# Substitutions in a minibinder against an ELKS family protein

The site on this target, ELKS/Rab6-interacting/CAST family member 1-like from Euteleostomi, posed a problem of mixed chemistry. Its helices set hydrophobic side chains, which favor burial, beside charged and polar ones, which need water or a partner. The starting design was a 67-residue minibinder with two helices. All structures and outcomes here were computed, and none was tested experimentally.

Target sequence: MSVIALTAAVDQADAALTFQHILRCEIGPSSSSAHQALTNYQIIQPLLELDQNRSKLKLYIGHLTALCHDRDPLILRGLTPPASYNLDDDQAAWENELQKMTQEQLQDELEKGERDNAELQEFANAILQQIADHCPDILEQVVNALEESS

Starting binder: SSEEQQELIQEFLQLIFALREAQEALRRSGGGRSRRRLRRRIRALRRQLRRAVRRLMRVVRRRRRRQ

A model of the two together, with the target as the first chain:
Amino acid sequence: MSVIALTAAVDQADAALTFQHILRCEIGPSSSSAHQALTNYQIIQPLLELDQNRSKLKLYIGHLTALCHDRDPLILRGLTPPASYNLDDDQAAWENELQKMTQEQLQDELEKGERDNAELQEFANAILQQIADHCPDILEQVVNALEESS
Amino acid sequence: SSEEQQELIQEFLQLIFALREAQEALRRSGGGRSRRRLRRRIRALRRQLRRAVRRLMRVVRRRRRRQ
Repeated sequence: MSVIALTAAVDQADAALTFQHILRCEIGPSSSSAHQALTNYQIIQPLLELDQNRSKLKLYIGHLTALCHDRDPLILRGLTPPASYNLDDDQAAWENELQKMTQEQLQDELEKGERDNAELQEFANAILQQIADHCPDILEQVVNALEESS
Repeated sequence: SSEEQQELIQEFLQLIFALREAQEALRRSGGGRSRRRLRRRIRALRRQLRRAVRRLMRVVRRRRRRQ
């Protein structure tokens, strides 16, 4: 678990506890609907964070692959992008579908999001390993490009 | 490749994400003290990135000489 993911989990726990308190106060003695709503909220927030991180990873992978392609397209010949890299996402549609999902469906989405992020991190790491092994001068170009973007 | 190279690449990737997050926070920042704090953070991350690249390049050059 990265420092970013741990920080987000702590913030979400505080928000979830506040939301739970409001539901108990407003909905009354039946807690079944309130408990399910709180549980769904606790899963949806990490999903949104995972999706943001996935999008950041995809953008960074795209930058790395462009640098490799400009220098020597054969650097990446042995690497296969994971399926999650090639997804064309409509984030608004996906977020709307999350609101319709059952708790079981939301949990399946969370597990998929975690796998997709891990696959993308492994892919970014593999690209950097190929750069280091075959065209290490590109690493300095990566740092220079990041400095210019601010 | 060596365990040292793998560790350095992982550190490099984490620094890039930290920098991108700080830059995004700066774009969202309204002004004042929080912007100055974010600029200092960004400068520190850039220094760390340059050091990480230099360390990685030393490992890479060492490995190429042995091959």

Each trial altered the baseline, meaning the best design up to that point, and was compared with it. Substitutions always refer to binder residues.

## Trial 1: L56→K and M57→L

The binder bearing L56→K and M57→L underperformed the baseline in the predictions. In helix 2, L56 had packed on the target's L139 and M57 on its P136, but the variant could not be placed with confidence. A charge against L139 may have been costly, though neither substitution was tested alone.

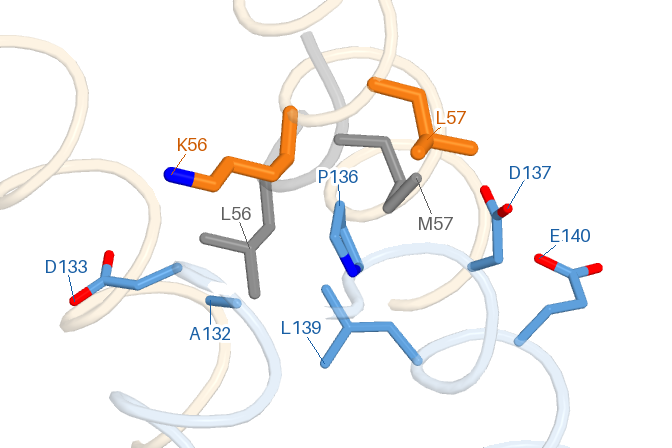
L56→K and M57→L near the target's P136 and L139, with old side chains in gray, new ones in orange and target residues in blue. Dashes in these pictures mark polar contacts in a single prediction; a bond that most other predictions lack is treated as absent in the text.

## Trial 2: M57→R

Versus the baseline, the M57→R variant was predicted to bind about equally well, and it was not kept. Arginine traded packing on the target's P136 for salt bridges to D137 and E140. The binder's V53 and V60 also lost some packing, which may have offset the new charge pairing.

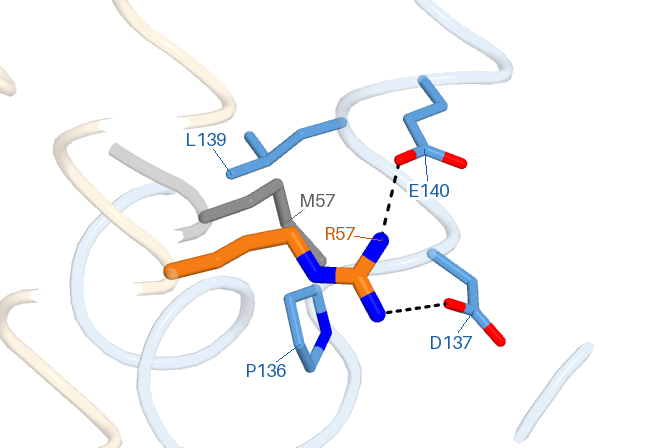
M57→R with the target's P136, D137, L139 and E140.

## Trial 3: S2→A and F17→M

In the modelling, S2→A with F17→M was a gain for binding and became the baseline. Both lay in helix 1, where position 2 had no stable target contact before or after. F17 had packed on the target's L57, and the more flexible methionine reached K56 as well, while the binder's I9 picked up N125. This suggests a better fit at 17, although alanine may also have steadied the helix.

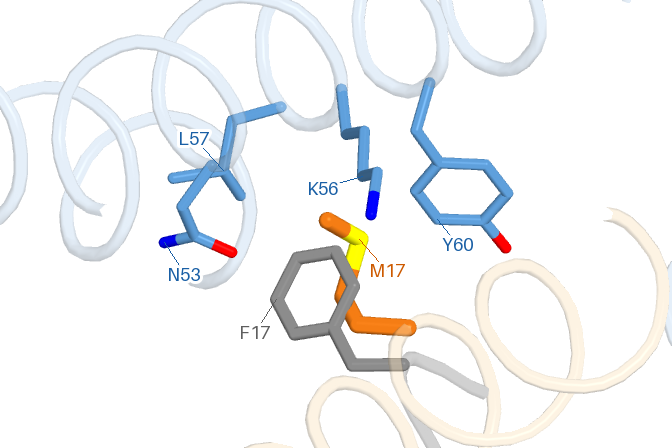
F17→M beside the target's K56, L57 and Y60.

## Trial 4: R62→E

R62→E was expected to weaken binding. Neither side chain at this helix 2 position held a steady contact with the target, so the contacts did not explain the result. The charge reversal may have made the binder less attractive to the acidic target surface.

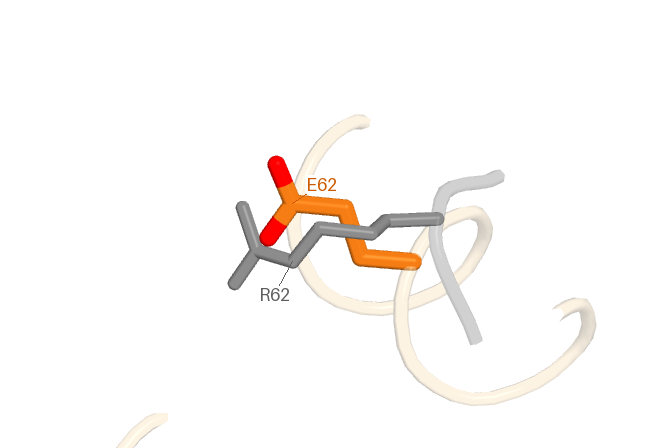
R62→E, with no target residue close enough to be drawn.

## Trial 5: E21→L and R50→Q

The binder bearing E21→L and R50→Q fell below the baseline in predicted binding. Position 21, in helix 1, only grazed the target's K56 with either side chain. In helix 2, R50 had packed on the target's V143 and formed a salt bridge with E147, whereas glutamine made only a hydrogen bond to E147. Losing the charge pair was a plausible cause, but it was not isolated.

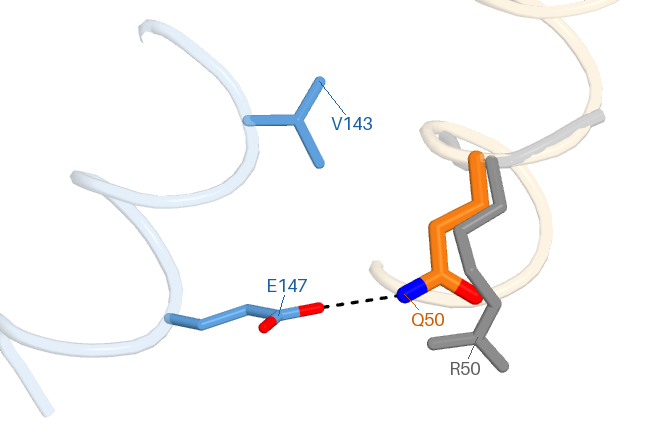
R50→Q with the target's V143 and E147.

## Trial 6: R20→H

Compared with the baseline, the R20→H variant was predicted to be the weaker binder. In helix 1, R20 had only brushed the target's Y60, H63 and L146, while histidine packed on K56 and Y60. Elsewhere, the binder's V53 lost the target's L139. Closer local packing brought no overall benefit, and the contacts gave no clear reason.

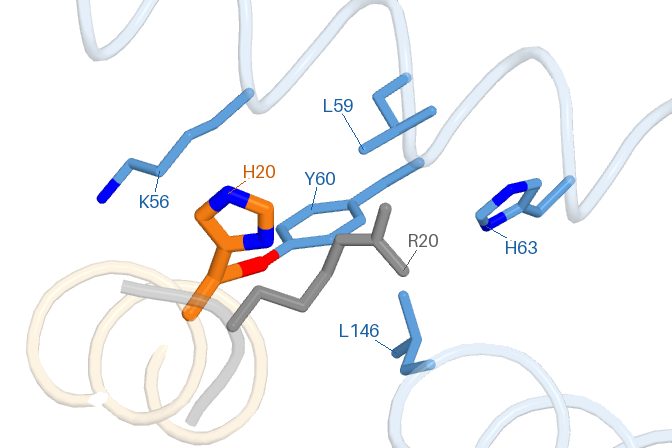
R20→H among the target's K56, Y60, H63 and L146.

## Trial 7: E21→D and R46→K

E21→D with R46→K was a computed gain for binding, and both were carried forward. Where glutamate had hardly met the target's K56, the shorter aspartate packed against it and formed a salt bridge. In helix 2, lysine kept arginine's packing on the target's E147 but moved its hydrogen bonding from the backbone of L146 to those of E147 and S149. The binder's L49 also gained packing on L146. Either substitution, or both, could have helped.

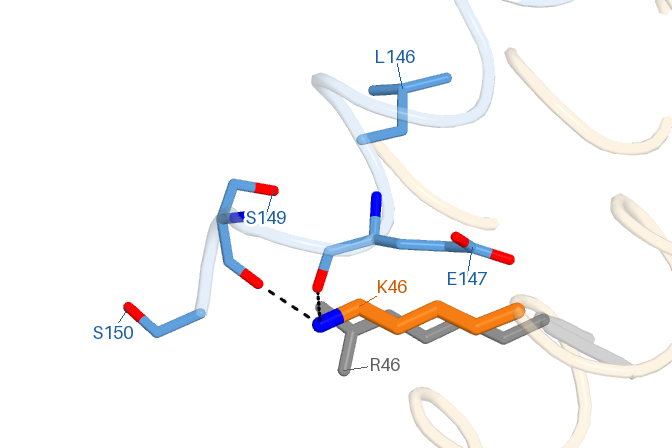
R46→K near the target's L146, E147, S149 and S150.

## Trial 8: M57→H

M57→H was expected to weaken binding greatly. In this baseline, methionine lay across the target's P136, L139 and E140, but histidine reached only P136, and the binder's L49 and V53 lost some packing too. Given that arginine had been tolerated, the position seemed to suit a long, flexible side chain better than a short, polar ring.

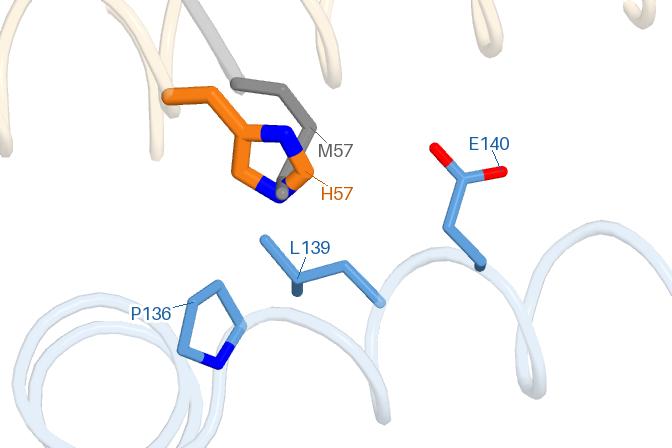
M57→H facing the target's P136, L139 and E140.

## Trial 9: R63→M

The binder bearing R63→M fell far short of the baseline in the predictions. Near the end of helix 2, R63 had only skimmed the target's D133, and methionine made no lasting contact. Elsewhere, the binder's Q5 and K46 lost hydrogen bonds and L49 lost packing. Positive charge near D133 may have mattered more than the faint contact implied.

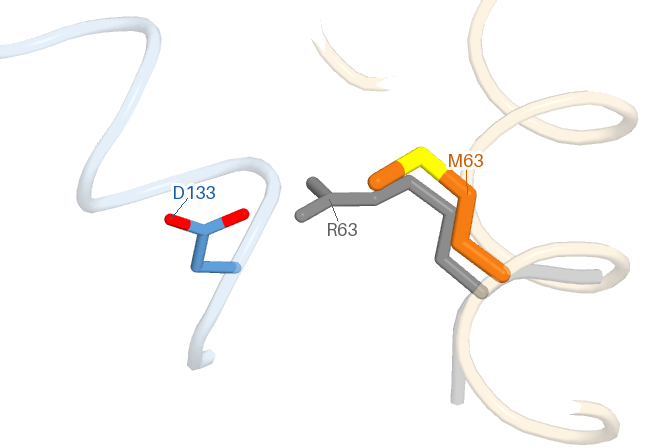
R63→M near the target's D133.

## Trial 10: I16→G and R64→Q

Against the baseline, the variant with I16→G and R64→Q was modelled as the weaker binder. In helix 1, I16 had packed on the target's Y60 and L146, while in helix 2, R64 had hydrogen-bonded to the backbone of D133 and packed on P136. Both replacements left only glancing contacts, and glycine also tends to loosen helices. Either change could explain the loss.

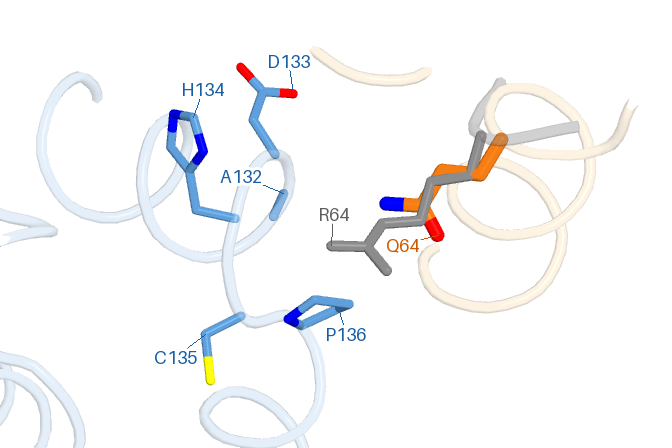
R64→Q beside the target's D133, H134 and P136.

## Trial 11: F12→A and L49→F

By prediction, F12→A with L49→F was a large loss for binding. F12 in helix 1 had packed on the target's L128 and V143, and L49 in helix 2 on V143 and L146. The variant had no reliable bound arrangement. Alanine may have left a hole in this hydrophobic patch, or phenylalanine may have crowded it.

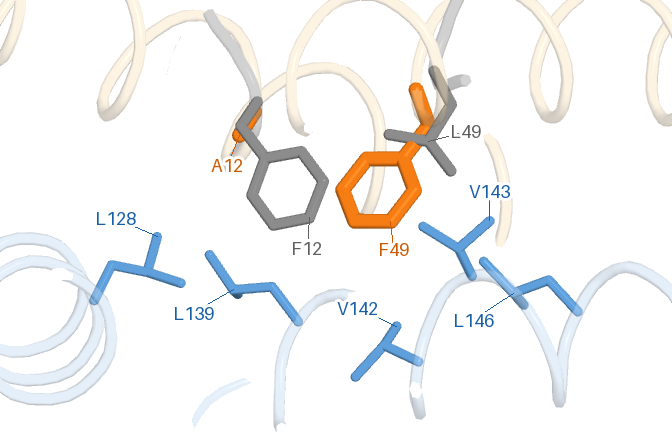
F12→A and L49→F around the target's L128, V143 and L146.

## Trial 12: R50→Y

R50→Y was expected to weaken binding sharply. Tyrosine preserved arginine's packing on the target's V143 and hydrogen bond to N144, but replaced the salt bridge to E147 with packing and a hydrogen bond. The binder's Q23 and K46 also lost hydrogen bonds near the target's C-terminus. As with glutamine, a neutral side chain seemed a poor stand-in for the charge.

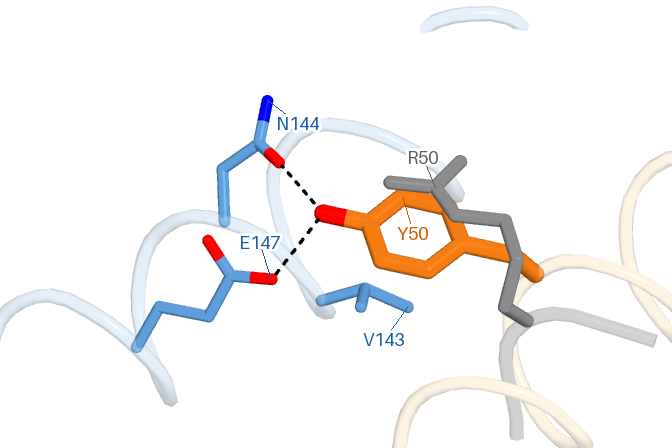
R50→Y with the target's V143, N144 and E147.

## Trial 13: V53→L

The binder bearing V53→L outperformed the baseline in the predictions and replaced it. In helix 2, valine had packed on the target's L139 and V143, and leucine extended this to E140. The binder's R50 and M57 gave up their packing on V143 and L139, respectively. Leucine probably filled this space better, and it also favors helices more than valine does.

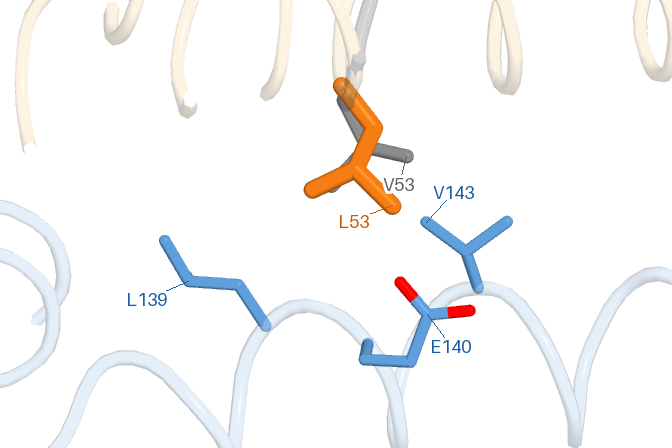
V53→L against the target's L139, E140 and V143.

## Trial 14: Q5→F

Versus the baseline, the Q5→F variant came out as an equally good binder in the modelling, and it was not retained. Early in helix 1, glutamine had hydrogen-bonded to the target's Q129 and D133 and packed on Q129. Phenylalanine packed on Q129 and A132, apparently making up for the lost polar contacts.

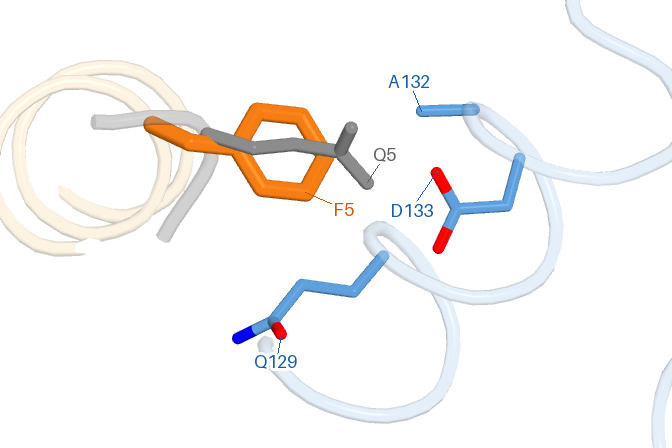
Q5→F near the target's Q129, A132 and D133.

## Trial 15: Q23→N

Q23→N made little difference to predicted binding, so the baseline stood. In helix 1, glutamine had hydrogen-bonded to the backbone of the target's L146, and the shorter asparagine bonded to S149 and S150 instead. The target's terminal loop seemed to offer a neutral amide interchangeable partners.

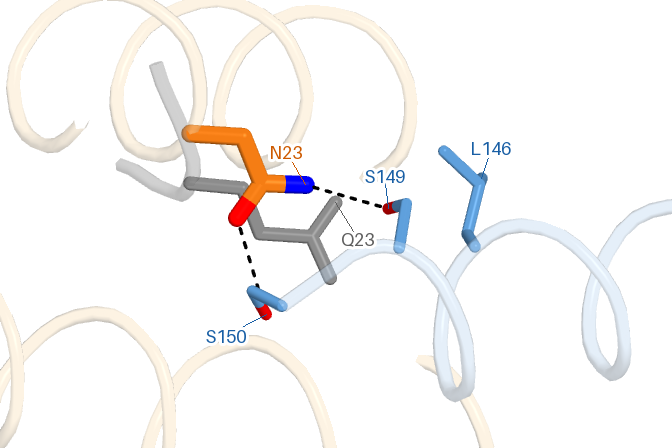
Q23→N with the target's L146, S149 and S150.

## Trial 16: L19→I

L19→I was expected to leave binding about as it was, and leucine stayed. In helix 1, it had packed on the target's L146, which isoleucine scarcely reached. New contacts from the binder's Q23 to the target's S149 and S150 may have compensated.

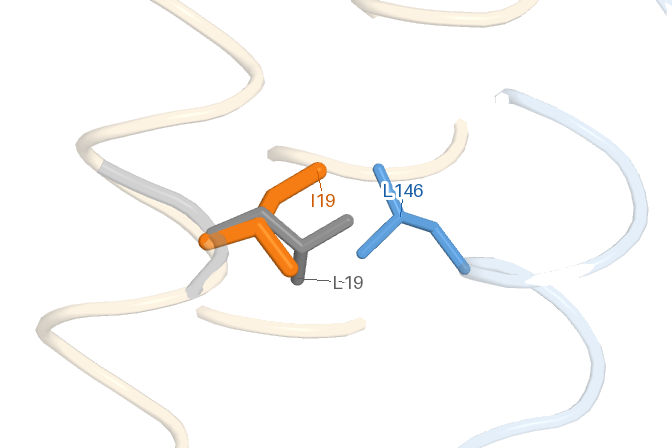
L19→I beside the target's L146.

## Trial 17: L13→P and R50→N

The binder bearing L13→P and R50→N did far worse than the baseline in the predictions. L13 had packed on the target's Y60, A124 and L128, while R50 had formed salt bridges with E140 and E147 and a hydrogen bond with N144. No dependable complex emerged for the variant. Proline probably disrupted helix 1, and asparagine removed the charge at 50, but their effects could not be separated.

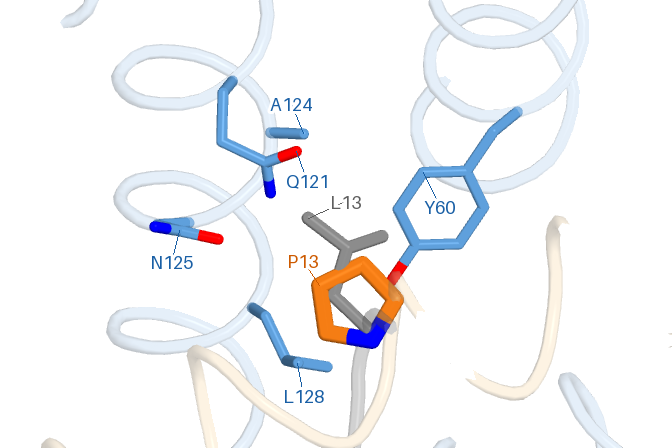
L13→P among the target's Y60, A124 and L128.

## Trial 18: I16→L and Q23→E

Relative to the baseline, the variant with I16→L and Q23→E was predicted to bind more weakly. Leucine kept isoleucine's packing on the target's Y60 but lost L146. Glutamate, whose charged side chain cannot donate a hydrogen bond, lost glutamine's bond to the L146 backbone and merely brushed S149. The binder's M17 and R20 also shed packing, so either substitution may have unsettled helix 1.

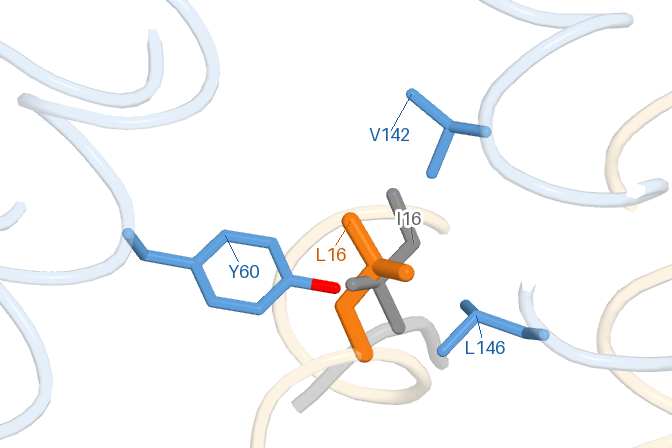
I16→L with the target's Y60, V142 and L146.

## The resulting design

The best design carried S2→A, F17→M, E21→D, R46→K and V53→L. Its interface was modelled with confidence, and its predicted binding was far better than that of the starting design.

Final binder: SAEEQQELIQEFLQLIMALRDAQEALRRSGGGRSRRRLRRRIRALKRQLRRALRRLMRVVRRRRRRQ

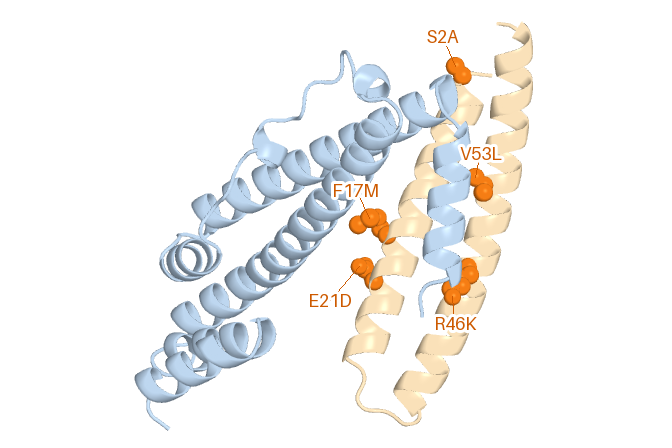
The final complex, with the target in pale blue, the binder in pale orange and side chains that differ from the start as orange spheres.

## What the target wants from a binder

The predictions favored a hydrophobic center. The binder's I9, F12, L13, I16 and M17 covered the target's L57, Y60, L128 and their neighbors, while L49, L53 and L56 covered L139, V143 and L146. Leucine was preferred to valine at 53, and position 57 suited a long, flexible side chain such as methionine or arginine.

Around that center, they favored complementary charge, most clearly the binder's R50 facing the target's E140 and E147, and R63 near D133. The binder's D21 paired with the target's K56, and K46 bonded to the target's backbone, though these two were only assessed together. Binder positions 5, 19 and 23 tolerated the single substitutions tried.

The predictions argued against removing arginine at binder positions 50 and 63, reversing the charge at 62, and placing histidine at 20 or 57. Evidence from paired substitutions, which was less certain, also counted against glycine, proline, lysine or large size changes in the hydrophobic center.